Researcher: The target is Glyoxalase domain-containing protein 5: MIKRLDHLVLTVRDVQATCAFYTRYLQMELITFKGDRKALKFGQQKINLHQYGNEFEPKAHHPTPGSGDLCFITSEPIKLIQTRLESKGIRLEEGPVQRTGANGPILSIYFRDPDGNLLELSNEL

The starting nanobody, numbered sequentially along its chain, is: AVQLQASGGGFVQPGGSLRLSCAASGFTSSIIVMGWFRQAPGKEREFVSAIILSSGKSYYADSVKGRFTISRDNSKNTVYLQMNSLRAEDTATYYCAAVQDSDDESEPDKIYWGQGTQVTVSS

In silico complex, binder last:
């Protein structure tokens, strides 16, 4: 039936600010498609971006900036990521702490993007 | 490009101490973090310690916390790893790493690696 999540959509207050944040701090690849639409690619997935108040159709019934709560798996050591993020002024909301991932225990740190979406970065244990 | 020179490895008995150093050269003005990794034969490279150069805040792997201390000398673009109470399981090649902040906010940071210095803890 379903194999994987291909993409999700975030509705954001400032597309340019979101693009800068995710490329700089999460090292995602910025993609422009259909003229001026923006997406952030990582692995075999992407996040498509909609500008709040000017979303592309079809769209979520309640497109809401800051409603995201996302967990990403990384092979880079979480303590190195923590060190790098804090050196750039990012304040962690929590972690490192152990959590339950889809494939077993994970070690996680949490922080916020420009719209207040909760971002979790994790190593599988 | 940033170049890293690591030194200070050697042979030491269990319980002994060593001090590693790593000097950065090249375009060092945008280096934000320096640290140490290690790799034993047949194992993956693992994080040991890192330090934020601007604040001096430091981080350690659980296996070395309380025994190892990372420090910096920003005037020499150099970091040190003081390794006390060494154990046989600390035997590895130790690699210095430096993280350079990208000039372009839309590009990822670059990680530079030094050669490596052997630490052997044995009777």
């Amino acid at each position: 039936m379903i194999k994987r999540l291909d993409h999700l959509v975030l509705t954001v207050r400032d597309v340019q600010a979101t693009c800068a944040f995710y490329t700089r701090y999460l090292q995602m690849e910025l993609i422009t498609f259909k003229g001026d639409r923006k997406a952030l690619k990582f692995g075999q997935q992407k996040i498509n971006l909609h500008q709040y108040g000017n979303e592309f159709e079809p769209k979520a019934h309640h497109p809401t900036p800051g409603s995201g709560d996302l967990c990403f798996i990384t092979s880079e050591p979480i303590k190195l990521i923590q060190t790098r993020l804090e050196s750039k002024g990012i304040r962690l909301e929590e972690g490192p702490v152990q959590r339950t991932g889809a494939n077993g225990p994970i070690l996680s740190i949490y922080f916020r993007d420009p719209d207040g979406n909760l971002l979790e970065l994790s190593n599988e244990l | 490009a940033v170049q890293l020179q690591a030194s200070g490895g050697g042979f030491v008995q269990p319980g002994g101490s060593l001090r590693l150093s790593c000097a950065a050269s090249g375009f060092t003005s945008s280096i934000i973090v320096m640290g140490w990794f290690r790799q034993a034969p047949g194992k993956e490279r693992e994080f040991v310690s890192a330090i934020i150069l601007s604040s001096g805040k430091s981080y350690y792997a659980d296996s070395v916390k309380g025994r190892f201390t990372i420090s910096r000398d920003n005037s020499k673009n150099t970091v040190y790893l003081q390794m006390n109470s060494l154990r046989a399981e600390d035997t590895a090649t130790y690699y210095c790493a430096a993280v350079q902040d990208s000039d372009d906010e839309s590009e990822p940071d670059k990680i530079y690696w030094g050669q490596g210095t052997q630490v052997t803890v044995s009777s």

All structures and binding effects here are computed rather than measured.

How does E105→D in the binder's CDR3 fare?

Modeller: It is predicted to be neutral. The shorter aspartate keeps the backbone hydrogen bond to target T23 and adds packing, a salt bridge and a main-chain hydrogen bond with R24. Those additions bring no clear gain, so the start remains the working design.

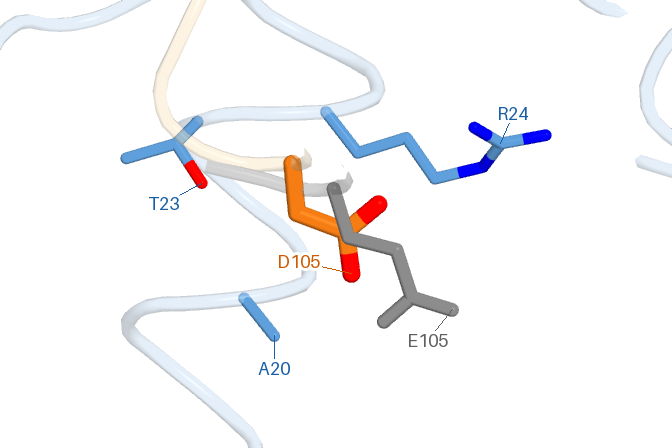
E105→D near target A20, T23 and R24, with the old side chain gray, the new one orange and target residues blue. The close-ups each come from a single predicted structure, whose polar contacts are dashed; a bond that most other predictions lack is treated as absent in the text.

Researcher: What about I32→D + P108→V, in CDR1 and CDR3?

Modeller: This candidate scores far below the working design. Binder I32 lies against target K88, and P108 against target Q27. The variant cannot be placed reliably, so lost nonpolar packing and lost proline rigidity are only possible explanations.

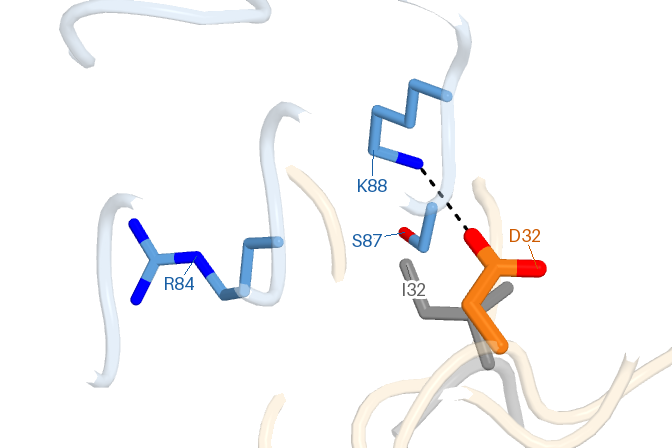
I32→D beside target R84, S87 and K88.

Researcher: And Y59→K + D109→V, in CDR2 and CDR3?

Modeller: The pair is predicted to be severely damaging. The tyrosine covers target Q82, T83 and E86 and hydrogen-bonds to E86, while the aspartate pairs with R84 and K88. No dependable complex emerges, plausibly because both a ring and a complementary charge are gone.

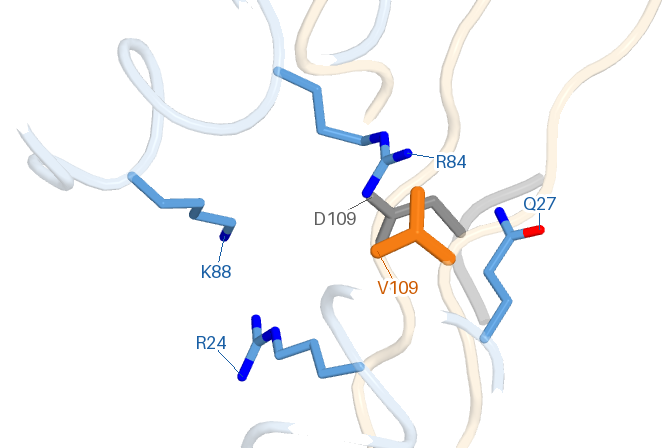
D109→V among target R24, Q27, R84 and K88.

Researcher: How does I32→E + P108→Y compare?

Modeller: It scores far below the working design. The residues resting on target K88 and Q27 are replaced again, and the binding geometry is uncertain. Offering K88 an acid fails in both combinations, although each also removes the proline.

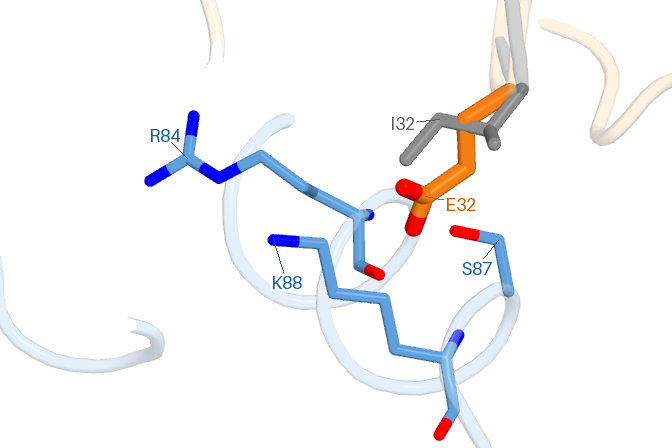
I32→E, overlaid on the earlier design's pose, with target R84, S87 and K88.

Researcher: What does S58→A + E105→D do?

Modeller: It is predicted to be tolerated, without displacing the working design. Neither serine nor alanine at CDR2 position 58 touches the target consistently. Binder D105 trades the bond to target T23 for packing and a salt bridge with R24, again without evident benefit.

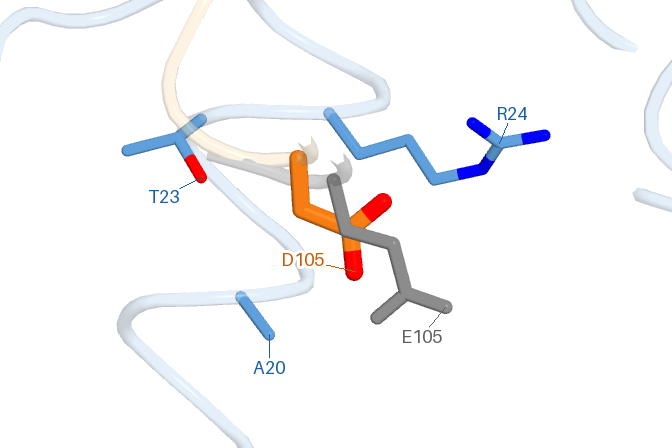
E105→D alongside target A20, T23 and R24.

Researcher: And I51→A + I52→L in CDR2?

Modeller: These swaps are predicted to be strongly deleterious. Binder I51 only grazes target T83, whereas I52 rests on target E86 and S87. With no trustworthy pose for the variant, I can only suggest that alanine undermines the loop's support or that leucine's different branching fits poorly.

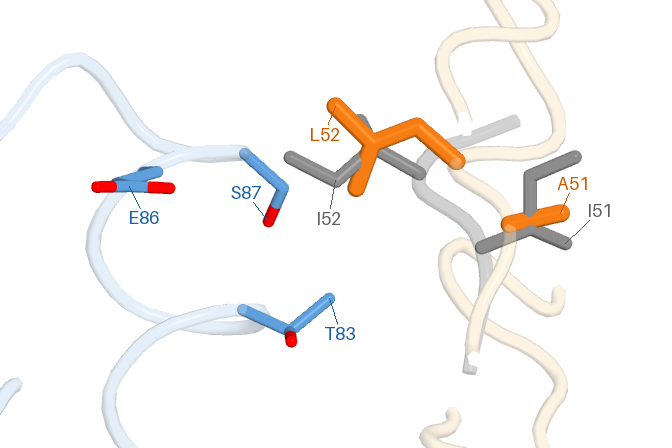
I51→A + I52→L with target T83, E86 and S87.

Researcher: What about S106→F + I111→Y in CDR3?

Modeller: This candidate scores above the start and becomes the working design. Both original residues make only glancing contact. Now the phenylalanine lies on C19 and A20 of a target helix, and the tyrosine packs against and hydrogen-bonds to target E76 and R84. Together they appear to outweigh the loss of binder Y59's packing on target E86 and binder E105's bond to target T23.

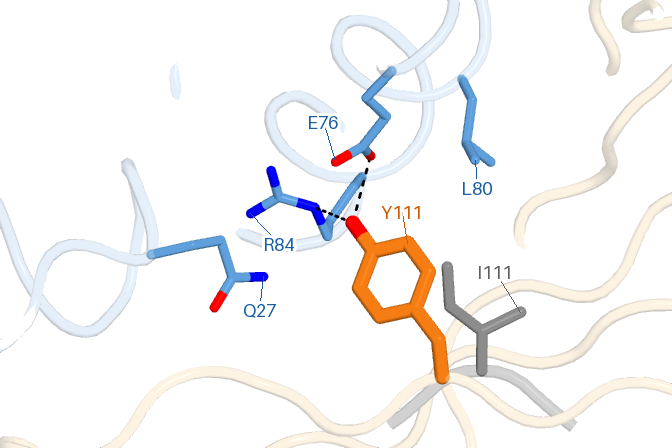
I111→Y among target Q27, E76, L80 and R84.

Researcher: How does V33→L + S102→I fare?

Modeller: It scores far below the new working design. V33 in CDR1 sits against target T83, while S102 in CDR3 just brushes target R24. Extra bulk may crowd either site, but the complex is too uncertain to tell.

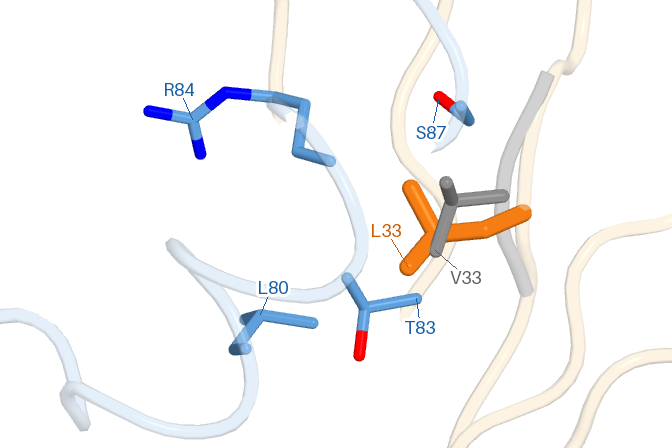
V33→L near target L80, T83, R84 and S87.

Researcher: And I52→A + D101→Y?

Modeller: That is predicted to be very damaging. Alanine surrenders most of the isoleucine's packing on target T83, E86 and S87. In CDR3, tyrosine still reaches target R24 and K88 but cannot reproduce the aspartate's salt bridges. Either loss could account for the drop.

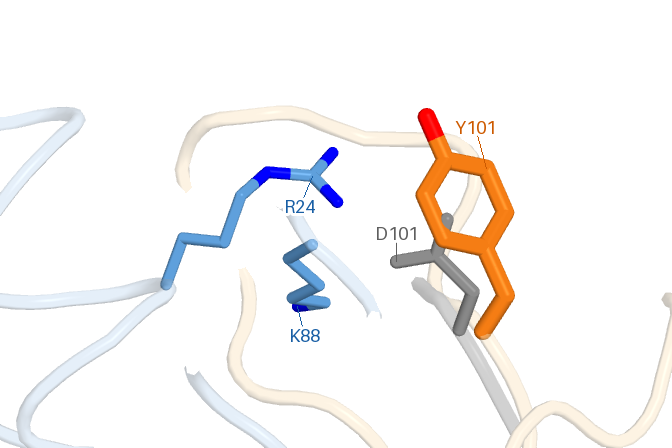
D101→Y with target R24 and K88.

Researcher: What happens with D103→P + F106→S?

Modeller: The candidate scores far below the working design. Returning to serine uncovers target C19 and A20, and binder Y111 stops packing on target R84. That suggests the ring matters, though proline at 103, which like the aspartate makes no lasting contact, could also distort CDR3.

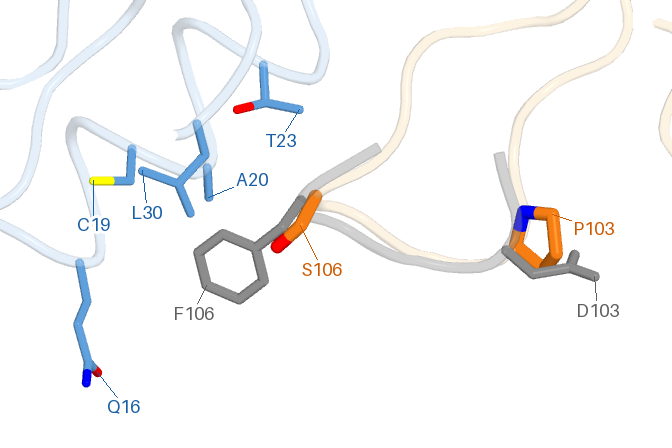
D103→P + F106→S with target Q16, C19, A20, T23 and L30.

Researcher: And V99→I + D101→E in CDR3?

Modeller: The pair is predicted to be advantageous and is carried forward. Isoleucine keeps the contact with target R84 and extends to hydrophobic L80. Glutamate preserves the salt bridges to R24 and K88. Each swap adds a carbon while conserving chemistry, so either may improve the fit.

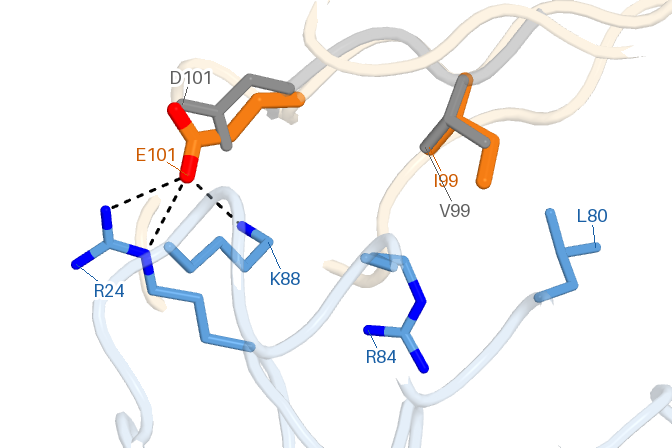
V99→I + D101→E among target R24, L80, R84 and K88.

Researcher: What does D109→Q do alone?

Modeller: It is predicted to be beneficial and joins the working design. Aspartate's salt bridges to target R84 and K88 and its backbone bond to Q27 disappear. Glutamine instead hydrogen-bonds to R84, lies against Y25 and pairs its backbone with that of R24. Binder S102 and D104 also gain backbone hydrogen bonds to target R24, suggesting that a better-seated loop outweighs the lost charge.

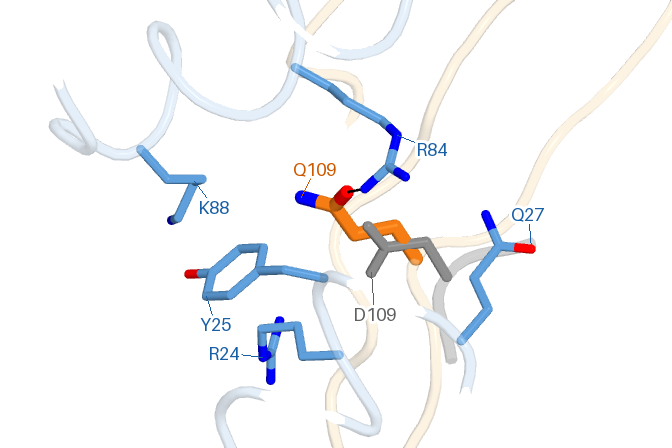
D109→Q with target R24, Y25, Q27, R84 and K88.

Researcher: How about A50→K + F106→L?

Modeller: It scores far below the working design. A50 in CDR2 sits against target T83, and binder F106 by now spans target Q16, C19 and A20. No reliable arrangement is predicted. A long, charged lysine may not fit, or leucine may cover the helix less well.

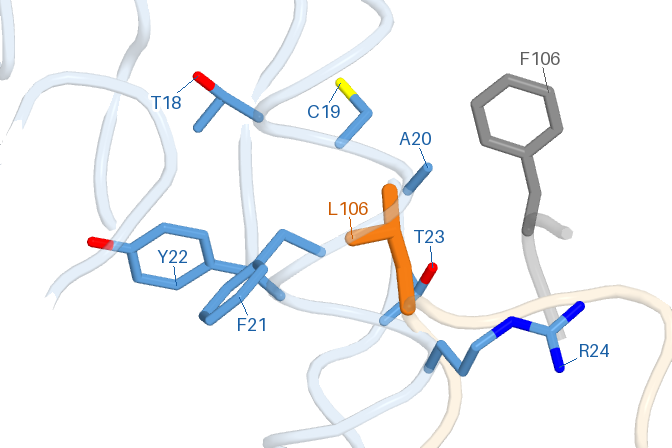
F106→L, overlaid on the earlier design's pose, with target T18 through R24.

Researcher: And Q109→V + Y111→D?

Modeller: This is predicted to be highly deleterious. Valine cannot make glutamine's side-chain bond to target R84, and aspartate replaces a tyrosine bonded to Q27, E76 and R84. The new acid might also repel E76, but there is no credible pose to confirm that.

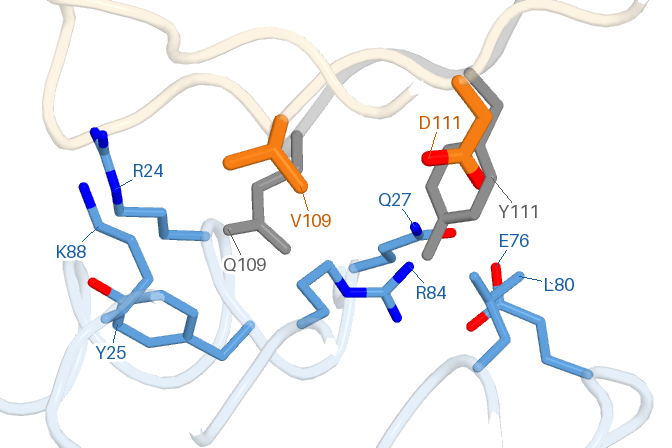
Q109→V + Y111→D among target R24, Y25, Q27, E76, L80, R84 and K88.

Researcher: What about S102→T?

Modeller: The swap is predicted to be neutral, so serine stays. Threonine keeps the backbone hydrogen bond to target R24. Nearby, binder P108 shifts from target Q27 to T23 and binder F106 loses its bond to T23, with little net effect.

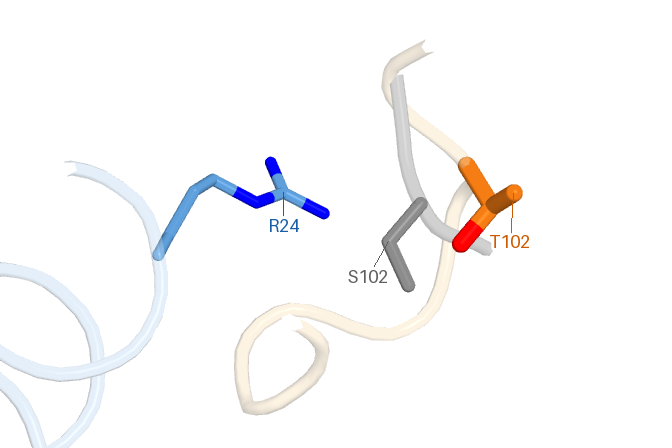
S102→T beside target R24.

Researcher: How does S102→Y + Q109→I fare?

Modeller: It scores far below the working design. Tyrosine retains the backbone bond to target R24. Isoleucine lies against R24 and Y25 and gains a backbone bond to Q27, but lacks glutamine's bonds to R24 and R84. Binder I32, F106 and Y111 each lose a contact too, suggesting a wider shift that either swap could cause.

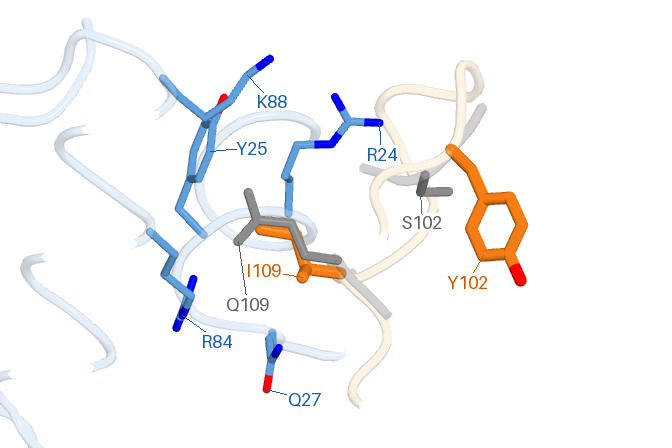
S102→Y + Q109→I with target R24, Y25, Q27, R84 and K88.

Researcher: And P108→I?

Modeller: It is predicted to be severely damaging and is not kept. Isoleucine touches target Q27 as proline does, yet neighbouring binder Q109 loses its main-chain bond to target R24. Proline probably shapes the loop, which also fits the poor results for candidates carrying valine or tyrosine here.

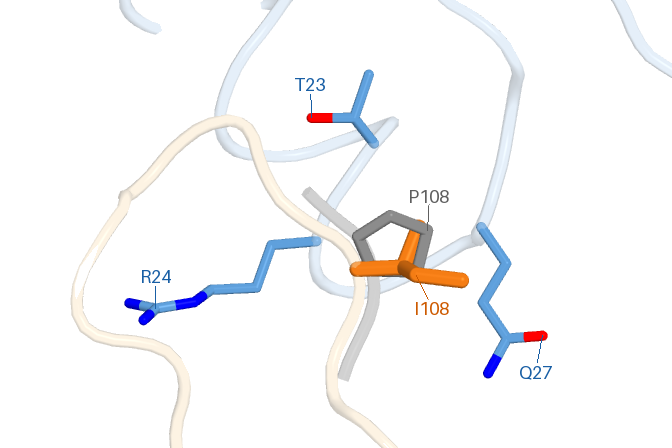
P108→I near target T23, R24 and Q27.

Researcher: Which design is best overall?

Modeller: The one carrying V99→I + D101→E + S106→F + D109→Q + I111→Y, all in CDR3. It scores far above the start and has a confidently predicted interface: AVQLQASGGGFVQPGGSLRLSCAASGFTSSIIVMGWFRQAPGKEREFVSAIILSSGKSYYADSVKGRFTISRDNSKNTVYLQMNSLRAEDTATYYCAAIQESDDEFEPQKYYWGQGTQVTVSS

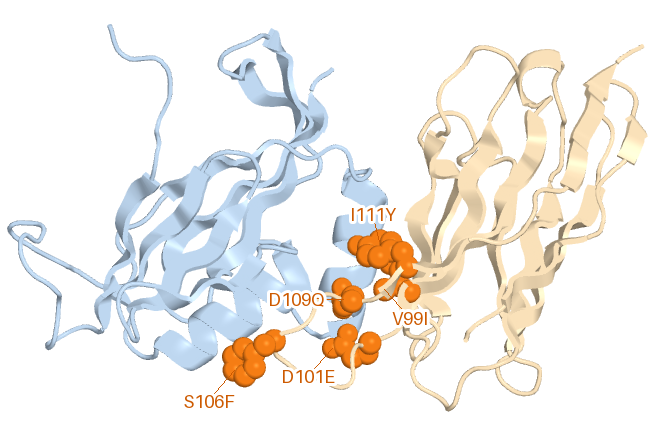
The final complex, with the target pale blue, the binder pale orange and side chains that differ from the start as orange spheres.

Researcher: What does this target want from a binder?

Modeller: The predictions favor aromatic F106 on target Q16, C19 and A20, and a hydrogen-bonding ring, Y111, at target Q27, E76 and R84. They also favor hydrophobic I99 against target L80 and an acid at 101 between target R24 and K88, though all these preferences come from paired swaps. Single swaps support rigid P108 and neutral, polar Q109, with serine or threonine acceptable at 102.

Outside CDR3, they favor keeping nonpolar I32, V33, A50 and I52 and aromatic Y59 along the target helix from Q82 to K88. Binder F37 and F47 cover target P77 and L80, while binder K57 and D62 pair with target E86 and K79, respectively, but no candidate tests these.

The predictions argue against replacing P108 and, less directly, against acids at 32, bulk at 33 or 50, and hydrophobic side chains at 109. An extra salt bridge does not guarantee a gain, as the fit of the whole loop appears to matter more.